Design review of a minibinder against the cell apoptosis-related protein of Vairimorpha

The target is the cell apoptosis-related protein of Vairimorpha, possibly one domain of it.

Target sequence: MSNENKNDEILRQILDDRSYSSFGNLKHLNKDKFLKLQDMILEYYNTEHKRISYCEYLNIINKLEELTYKSEIRFKRKNDMFDLSDIE

Starting binder sequence: SLEEELEEERENERIEARLYLALRYLSSLVRAAIAVEKAGGDGSEAVERLEAMMQATVEMIKRLLKQLKGDDEQFRRFIINNLREILDQYANN

Folding the sequences together gives this model.
Amino acid sequence: MSNENKNDEILRQILDDRSYSSFGNLKHLNKDKFLKLQDMILEYYNTEHKRISYCEYLNIINKLEELTYKSEIRFKRKNDMFDLSDIE
Amino acid sequence: SLEEELEEERENERIEARLYLALRYLSSLVRAAIAVEKAGGDGSEAVERLEAMMQATVEMIKRLLKQLKGDDEQFRRFIINNLREILDQYANN
Repeated sequence: MSNENKNDEILRQILDDRSYSSFGNLKHLNKDKFLKLQDMILEYYNTEHKRISYCEYLNIINKLEELTYKSEIRFKRKNDMFDLSDIE
Repeated sequence: SLEEELEEERENERIEARLYLALRYLSSLVRAAIAVEKAGGDGSEAVERLEAMMQATVEMIKRLLKQLKGDDEQFRRFIINNLREILDQYANN
């Protein structure tokens, strides 16, 4: 059994259904964030030794986003054709 | 009441699932547009159509974010960050 399958089996057991669904959706959206989040969830579980609630899951996601917040945006070829100011 | 809170949570779960699907769709449009541009030549009409679909998808994501109930700021921020990252992939192509 690969390490990915072993980790998925563990995460299925420690995350509630809502969190596991959200986590699984991330795998198909952004593999790099998925892998980082997986490591953070497993580390949290190794410290707390209990199942993770959705609120705790969202806290871990917030920490993931804080670690990636300072990424520089590079616009090489296109004007910013998308205006997100109404949701930011 | 407890019933109202549970219904609000279930509605948010449906909206969250739709947001992930919309983001995945947007990502696929971005990748398709990049692939057309990299294939060379005659991509411009196809790229314009893909860009129109991207704009429509972004507007859908905005509507879904406005439908989220309660104080779910962590999830909203996560979605908005991922939206911006996907669009930046296209802008940086």

Every structure and binding effect described here is a computed prediction, not a measurement.

Round 1 makes the binder replacements K62→I + R76→M + L83→W. K62 forms a salt bridge with target D86 and contacts target D83 and I87, L83 rests on target L84, and R76 has no stable partner. Predicted affinity is far lower than for the starting design, which remains the baseline. The binder cannot be placed reliably, so contacts offer no explanation, though tryptophan may be too bulky.

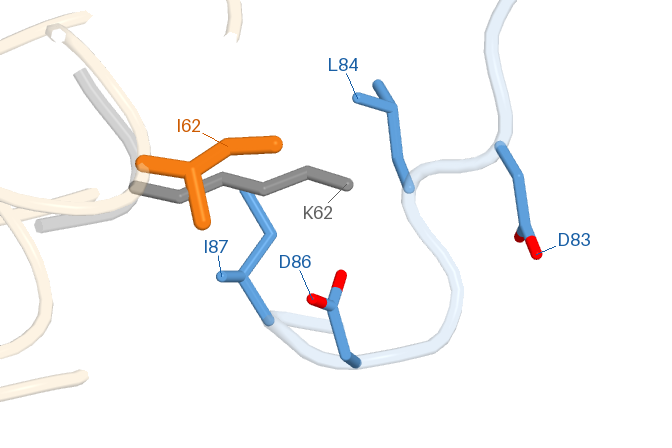
K62→I is overlaid on the earlier pose, with the old side chain gray, the new one orange and target D83, L84, D86 and I87 blue. These views use one predicted model apiece and draw its polar contacts as dashes; the description keeps to bonds found in a majority of the models.

Round 2 tries Y20→Q + D72→Y + R84→K. Y20 hydrogen-bonds to target S22 and lies against N25 and L29. D72 grazes target R18 and L58, while R84 touches target L84 and pairs with E88. The variant underperforms badly in silico. No dependable binding mode emerges, and the loss cannot be assigned to one replacement.

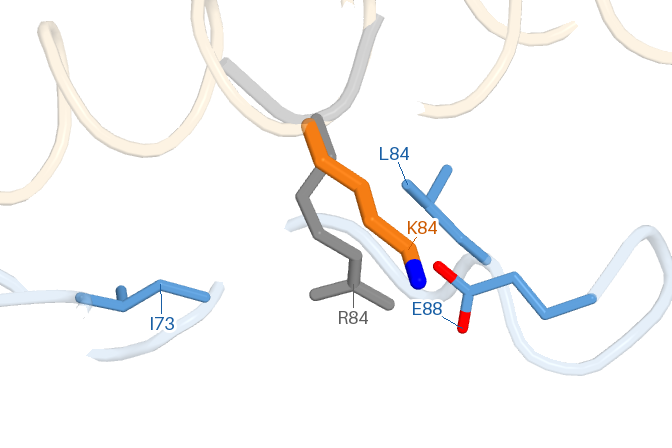
R84→K is overlaid on the earlier pose near target I73, L84 and E88.

Round 3 combines K62→E + R77→V, changing the lysine paired with target D86 and an arginine hydrogen-bonded to target N62. The pair is predicted to be neutral and is not kept. E62 retains only packing against target I87, V77 has no lasting contact, and binder Q55 and N93 lose hydrogen bonds to the target backbone. These polar links appear dispensable, although new packing of binder E85 against target Y69 may compensate.

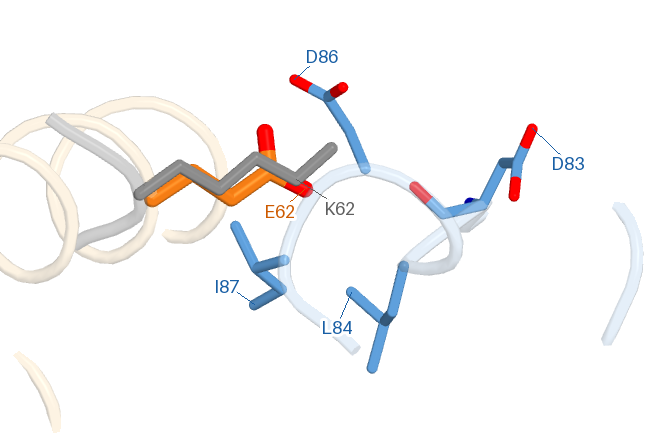
K62→E is shown with target D83, L84, D86 and I87.

In round 4, Y20→M + I80→K + Y90→A alters the tyrosine beside target S22, an isoleucine against target I87 and E88, and a tyrosine against target K78. The modelled interface deteriorates severely. No trustworthy pose remains, plausibly because nonpolar packing is disturbed at several sites at once.

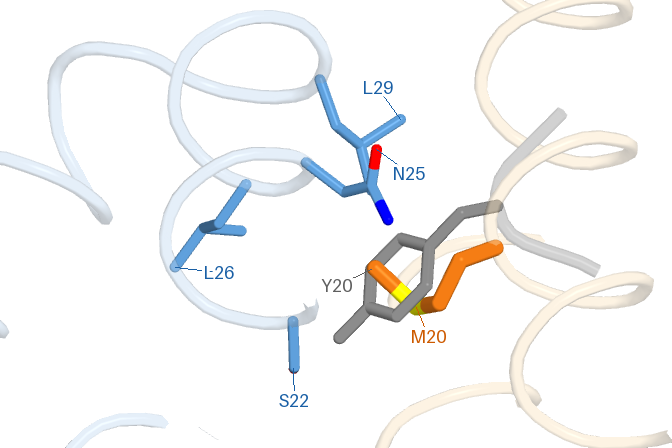
Y20→M is shown with target S22, N25, L26 and L29.

Round 5 shortens two acids with E13→D + E37→D. E13 lies against target R18, and E37 forms a salt bridge with target K78. Predicted affinity is much lower. D13 now pairs with target R18, but binder E9 loses its own bridge there, D37 falls short of the target, and binder N93 loses its backbone hydrogen bond. Reach probably matters as well as charge.

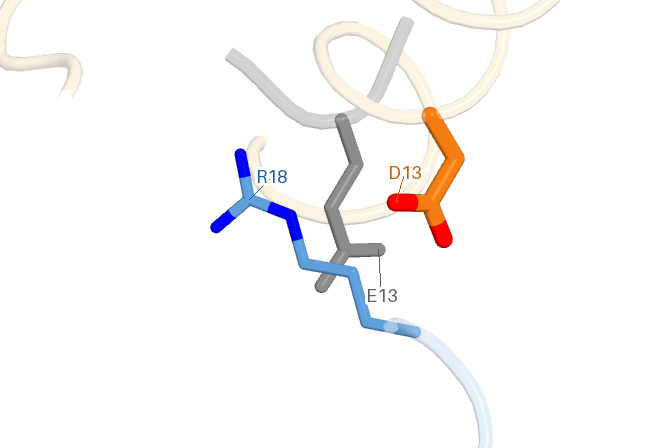
E13→D appears beside target R18.

Round 6 tests E13→D + Y20→F + N92→M, at residues that contact target R18, the target patch around S22 and the backbone of target F75, respectively. The set is predicted to be strongly deleterious. D13 only brushes target R18, F20 keeps target N25 and L29 but loses S22, and M92 has no stable partner. The binder E9 and N93 links vanish as in round 5, casting suspicion on the shared aspartate, though the missing tyrosine hydroxyl may also contribute.

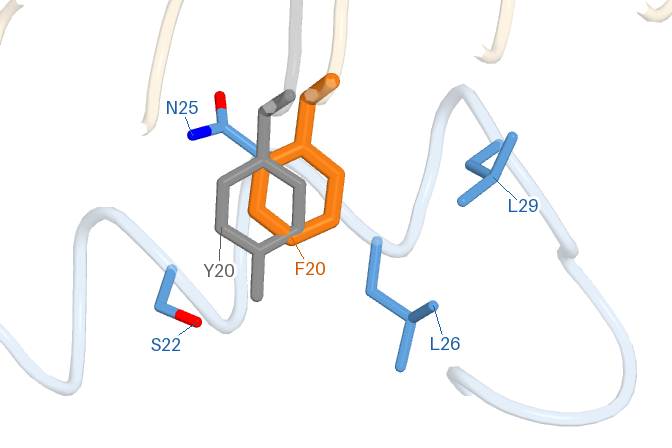
Y20→F is shown with target S22, N25, L26 and L29.

Round 7 introduces E51→M + R77→T + I80→N. E51 rests on target M81, R77 bonds to target N62, and I80 meets target I87 and E88. In silico, the variant underperforms by a wide margin. Its placement is uncertain. Since position 77 tolerates valine, and round 4 also makes position 80 polar, the loss of I80 is a reasonable but unproven suspect.

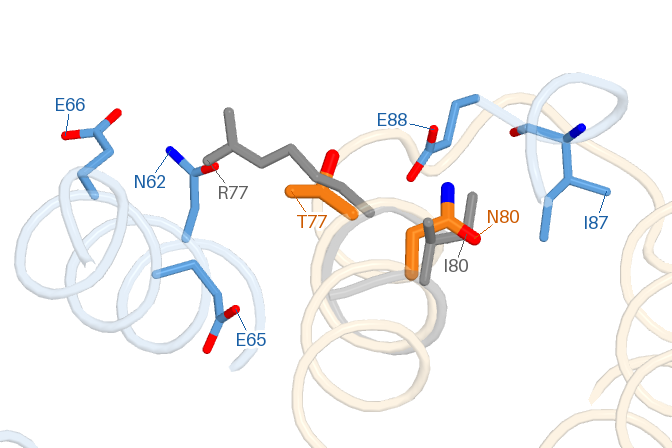
I80→N and R77→T are overlaid on the earlier pose near target N62, E65, E66, I87 and E88.

Round 8 applies E16→A + E37→A. E16 forms a salt bridge with target R18 and a hydrogen bond with target Y54, while E37 pairs with target K78. Predicted affinity is lower. Neither alanine holds a contact and the binder shifts: its E9 and E13 leave target R18, and its Y20 loses the bond to target S22. New contacts from binder E51 to target R77 and binder A91 to target N79 apparently cannot make up for acids that help position the first helix.

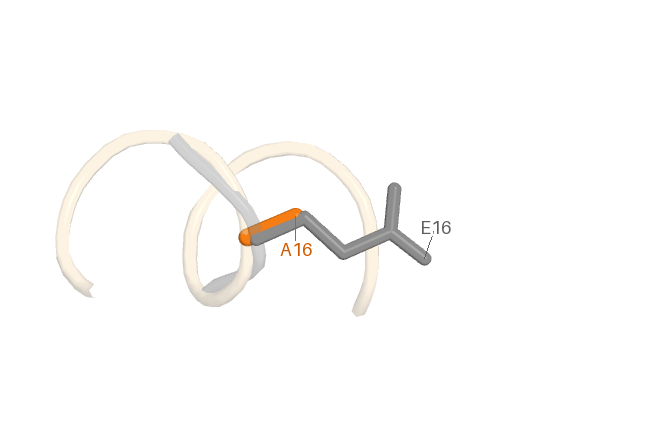
E16→A is shown with the old binder overlaid on the new pose and no target residue close enough to draw.

Round 9 makes F78→M + L83→F. F78 sits against target L26, I61 and E65, and L83 against target L84. The modelled interface deteriorates. F83 reaches both L84 and I87 of the target, but M78 makes no stable contact, and binder N81 and N82 lose their hold on target E65, L29 and K33. The ring at 78 probably seats this part of the third helix better than a flexible methionine.

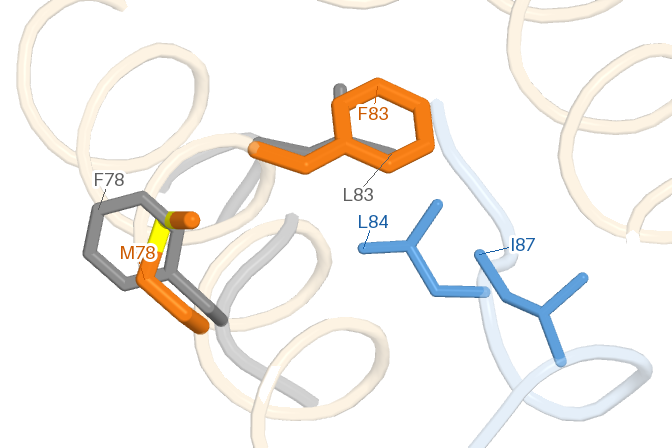
F78→M and L83→F appear with target L84 and I87, the old binder overlaid on the new pose.

Round 10 brings Y25→R + S27→N + Q74→L. Only Q74 has regular contacts, lying against target L58 and hydrogen-bonding to target N59. The variant outperforms the baseline in silico, and all three replacements are carried forward. L74 spreads across target L58, N59 and N62, N27 grazes target L29, and R25 stays uninvolved, while binder N82 slips off target L29. Leucine's broader packing on the target helix is the likeliest reason, although it is not tested alone.

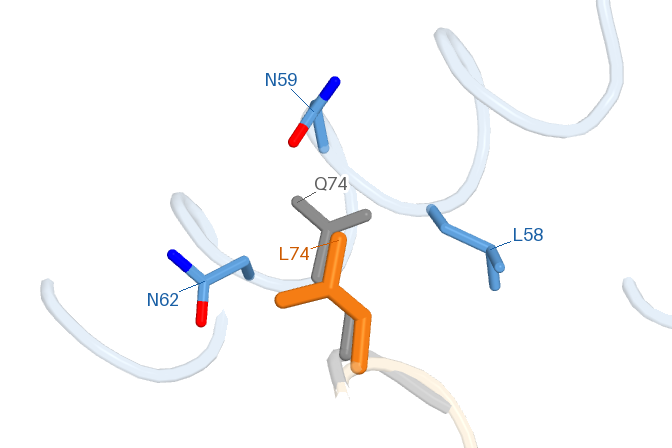
Q74→L is shown with target L58, N59 and N62.

Round 11 tries E13→Y + D88→P. In the new baseline, E13 touches target R18 and D88 forms a salt bridge with target R74. Predicted affinity is far lower. There is no reliable pose to inspect, but proline may break the third helix, and tyrosine may crowd the acids around target R18.

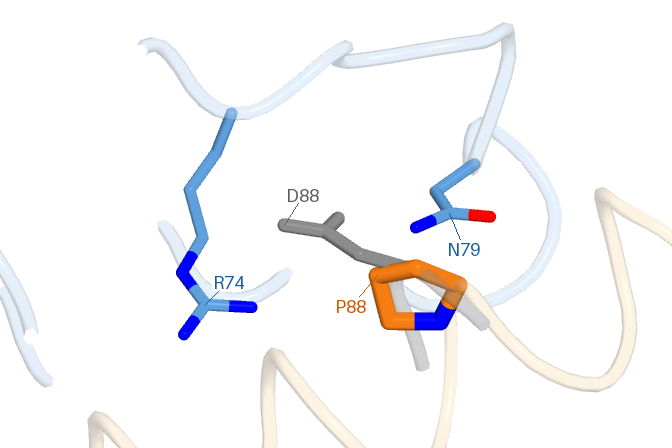
D88→P appears near target R74 and N79.

Round 12 tests R31→Q + D42→P, at a helix position and a loop position without stable target contacts. The pair is predicted to be deleterious. Neither new residue engages the target, and binder L74 loses its packing against target N59. The contacts explain little here, so an indirect effect on the binder's shape is possible.

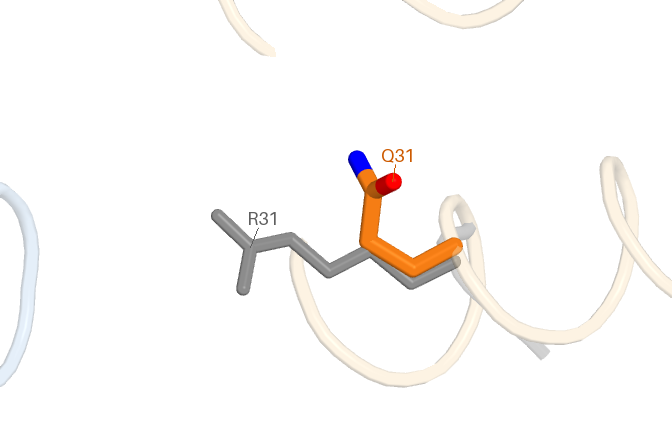
R31→Q is shown with no target residue near enough to draw.

Round 13 combines Y20→L + Q55→K + E85→D. Y20 contacts target S22, N25 and L29, and Q55 bonds to the backbone of target M81 and touches F82. E85 pairs with target K33 while lying near the like-charged target E65. The modelled interface deteriorates sharply. K55 lies along target M81 and F82 and D85 keeps the salt bridge, but L20 loses target L29 and the hydrogen bond to S22. Binder E13 and R24 gain contacts, while binder F78, N82 and R84 shed some. Losing the tyrosine is a plausible cause, consistent with rounds 2, 4 and 6.

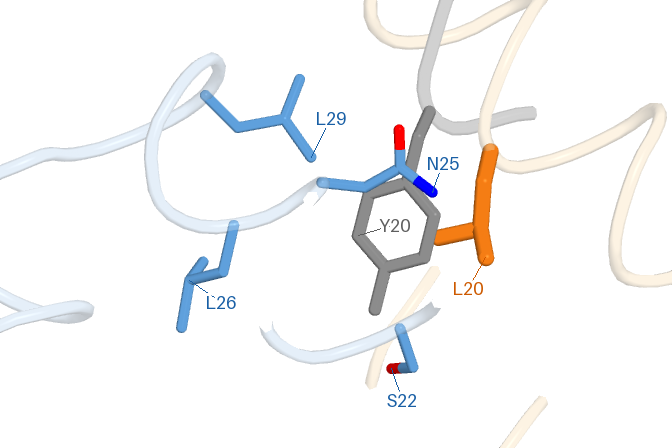
Y20→L is shown with target S22, N25, L26 and L29.

In round 14, E16→L + A91→K changes the acid bound to target R18 and Y54 and an alanine that skims target F75 and K78. The variant greatly underperforms in silico. K91 lies against target F75, K78 and N79 and hydrogen-bonds to N79, but L16 finds no partner. As in round 8, the binder shifts and gives up target R18 and the bond to target S22, which points to E16 as an anchor.

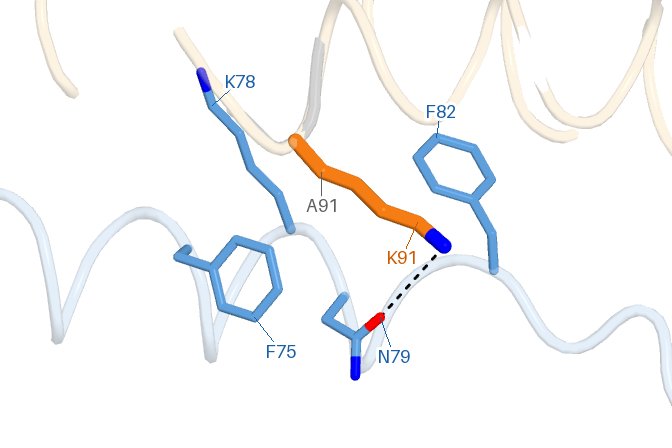
A91→K appears with target F75, K78, N79 and F82, the old binder overlaid on the new pose.

Round 15 applies I79→M + Y90→W. I79 has no regular target contact, and Y90 rests against target K78. Predicted affinity is higher, and this variant becomes the baseline. W90 stays on target K78 and M79 remains off the interface, while binder Y20 gains target L26 and binder N82 regains target L29. The larger ring may cover the lysine's aliphatic chain better, or methionine may adjust how the binder's helices pack.

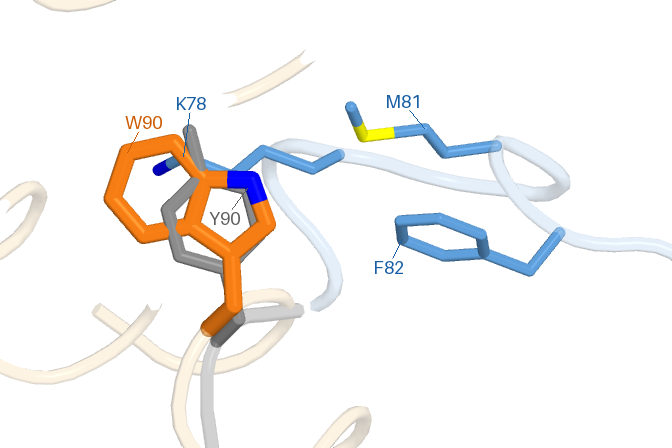
Y90→W is shown with target K78, M81 and F82.

Round 16 makes Q55→L + N82→T. Q55 bonds to the backbone of target M81 and touches F82, while N82 touches target L29 and bonds to K33. The pair is predicted to be beneficial and joins the baseline. Both hydrogen bonds go, with L55 lying against target M81 and F82 and T82 keeping target L29. Binder R24, N27 and K66 gain contacts with target N25, H28 and D86, respectively, while binder Y20, F78 and N92 lose some packing. Leucine plausibly suits its nonpolar neighbours better than glutamine or the lysine of round 13, though threonine may share the credit.

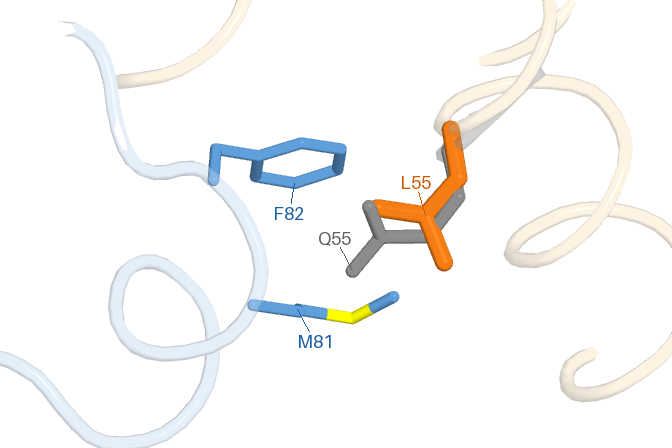
Q55→L appears beside target M81 and F82.

Round 17 tries K66→L + E85→F. K66 forms a salt bridge with target D86, and E85 bonds to target N30 and pairs with K33, close to target E65. Predicted affinity is essentially unchanged, so the baseline stands. L66 leaves the target and F85 rests on target N30, while binder D88 gains a bridge to target R74 and binder Y20 loses target L29. The new bridge and relief of charge repulsion may offset the losses.

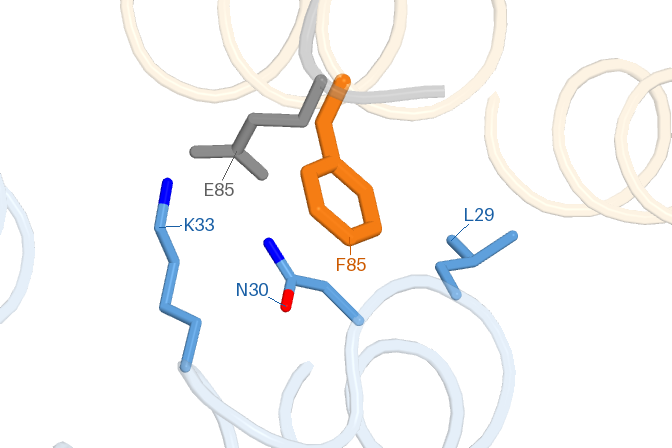
E85→F is shown with target L29, N30 and K33.

The best design is that of round 16, which carries Y25→R + S27→N + Q55→L + Q74→L + I79→M + N82→T + Y90→W. It far outperforms the start in silico, and its interface is modelled with confidence.

Final binder sequence: SLEEELEEERENERIEARLYLALRRLNSLVRAAIAVEKAGGDGSEAVERLEAMMLATVEMIKRLLKQLKGDDELFRRFMINTLREILDQWANN

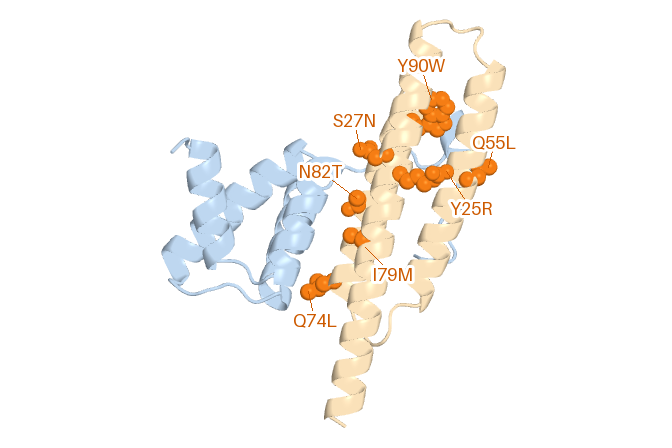
The whole final complex shows the target in pale blue and the binder in pale orange, with side chains that differ from the start as orange spheres.

The predictions favor a binder whose first helix keeps its polar anchors: glutamates at 9, 13 and 16 around target R18, with E16 also reaching target Y54, and tyrosine at 20 against target S22, N25 and L29. Elsewhere they mostly favor nonpolar packing. This means leucine at binder 74 on target L58, phenylalanine at 78 on target L26 and I61, leucine at 55 on target M81 and F82, and tryptophan at 90 on target K78, which also pairs with binder E37. Binder M54, V58, I80, L83 and L87 cover the target loop residues F82, L84 and I87. Binder positions 62, 66, 77 and 85 appear more tolerant of change.

The predictions argue against shortening or removing the acids around target R18, replacing binder Y20 or F78, making position 80 polar, and placing proline at 42 or 88. Every round changes several residues together, so each of these preferences is an inference, best supported where the pattern recurs, as at binder E13, E16 and Y20.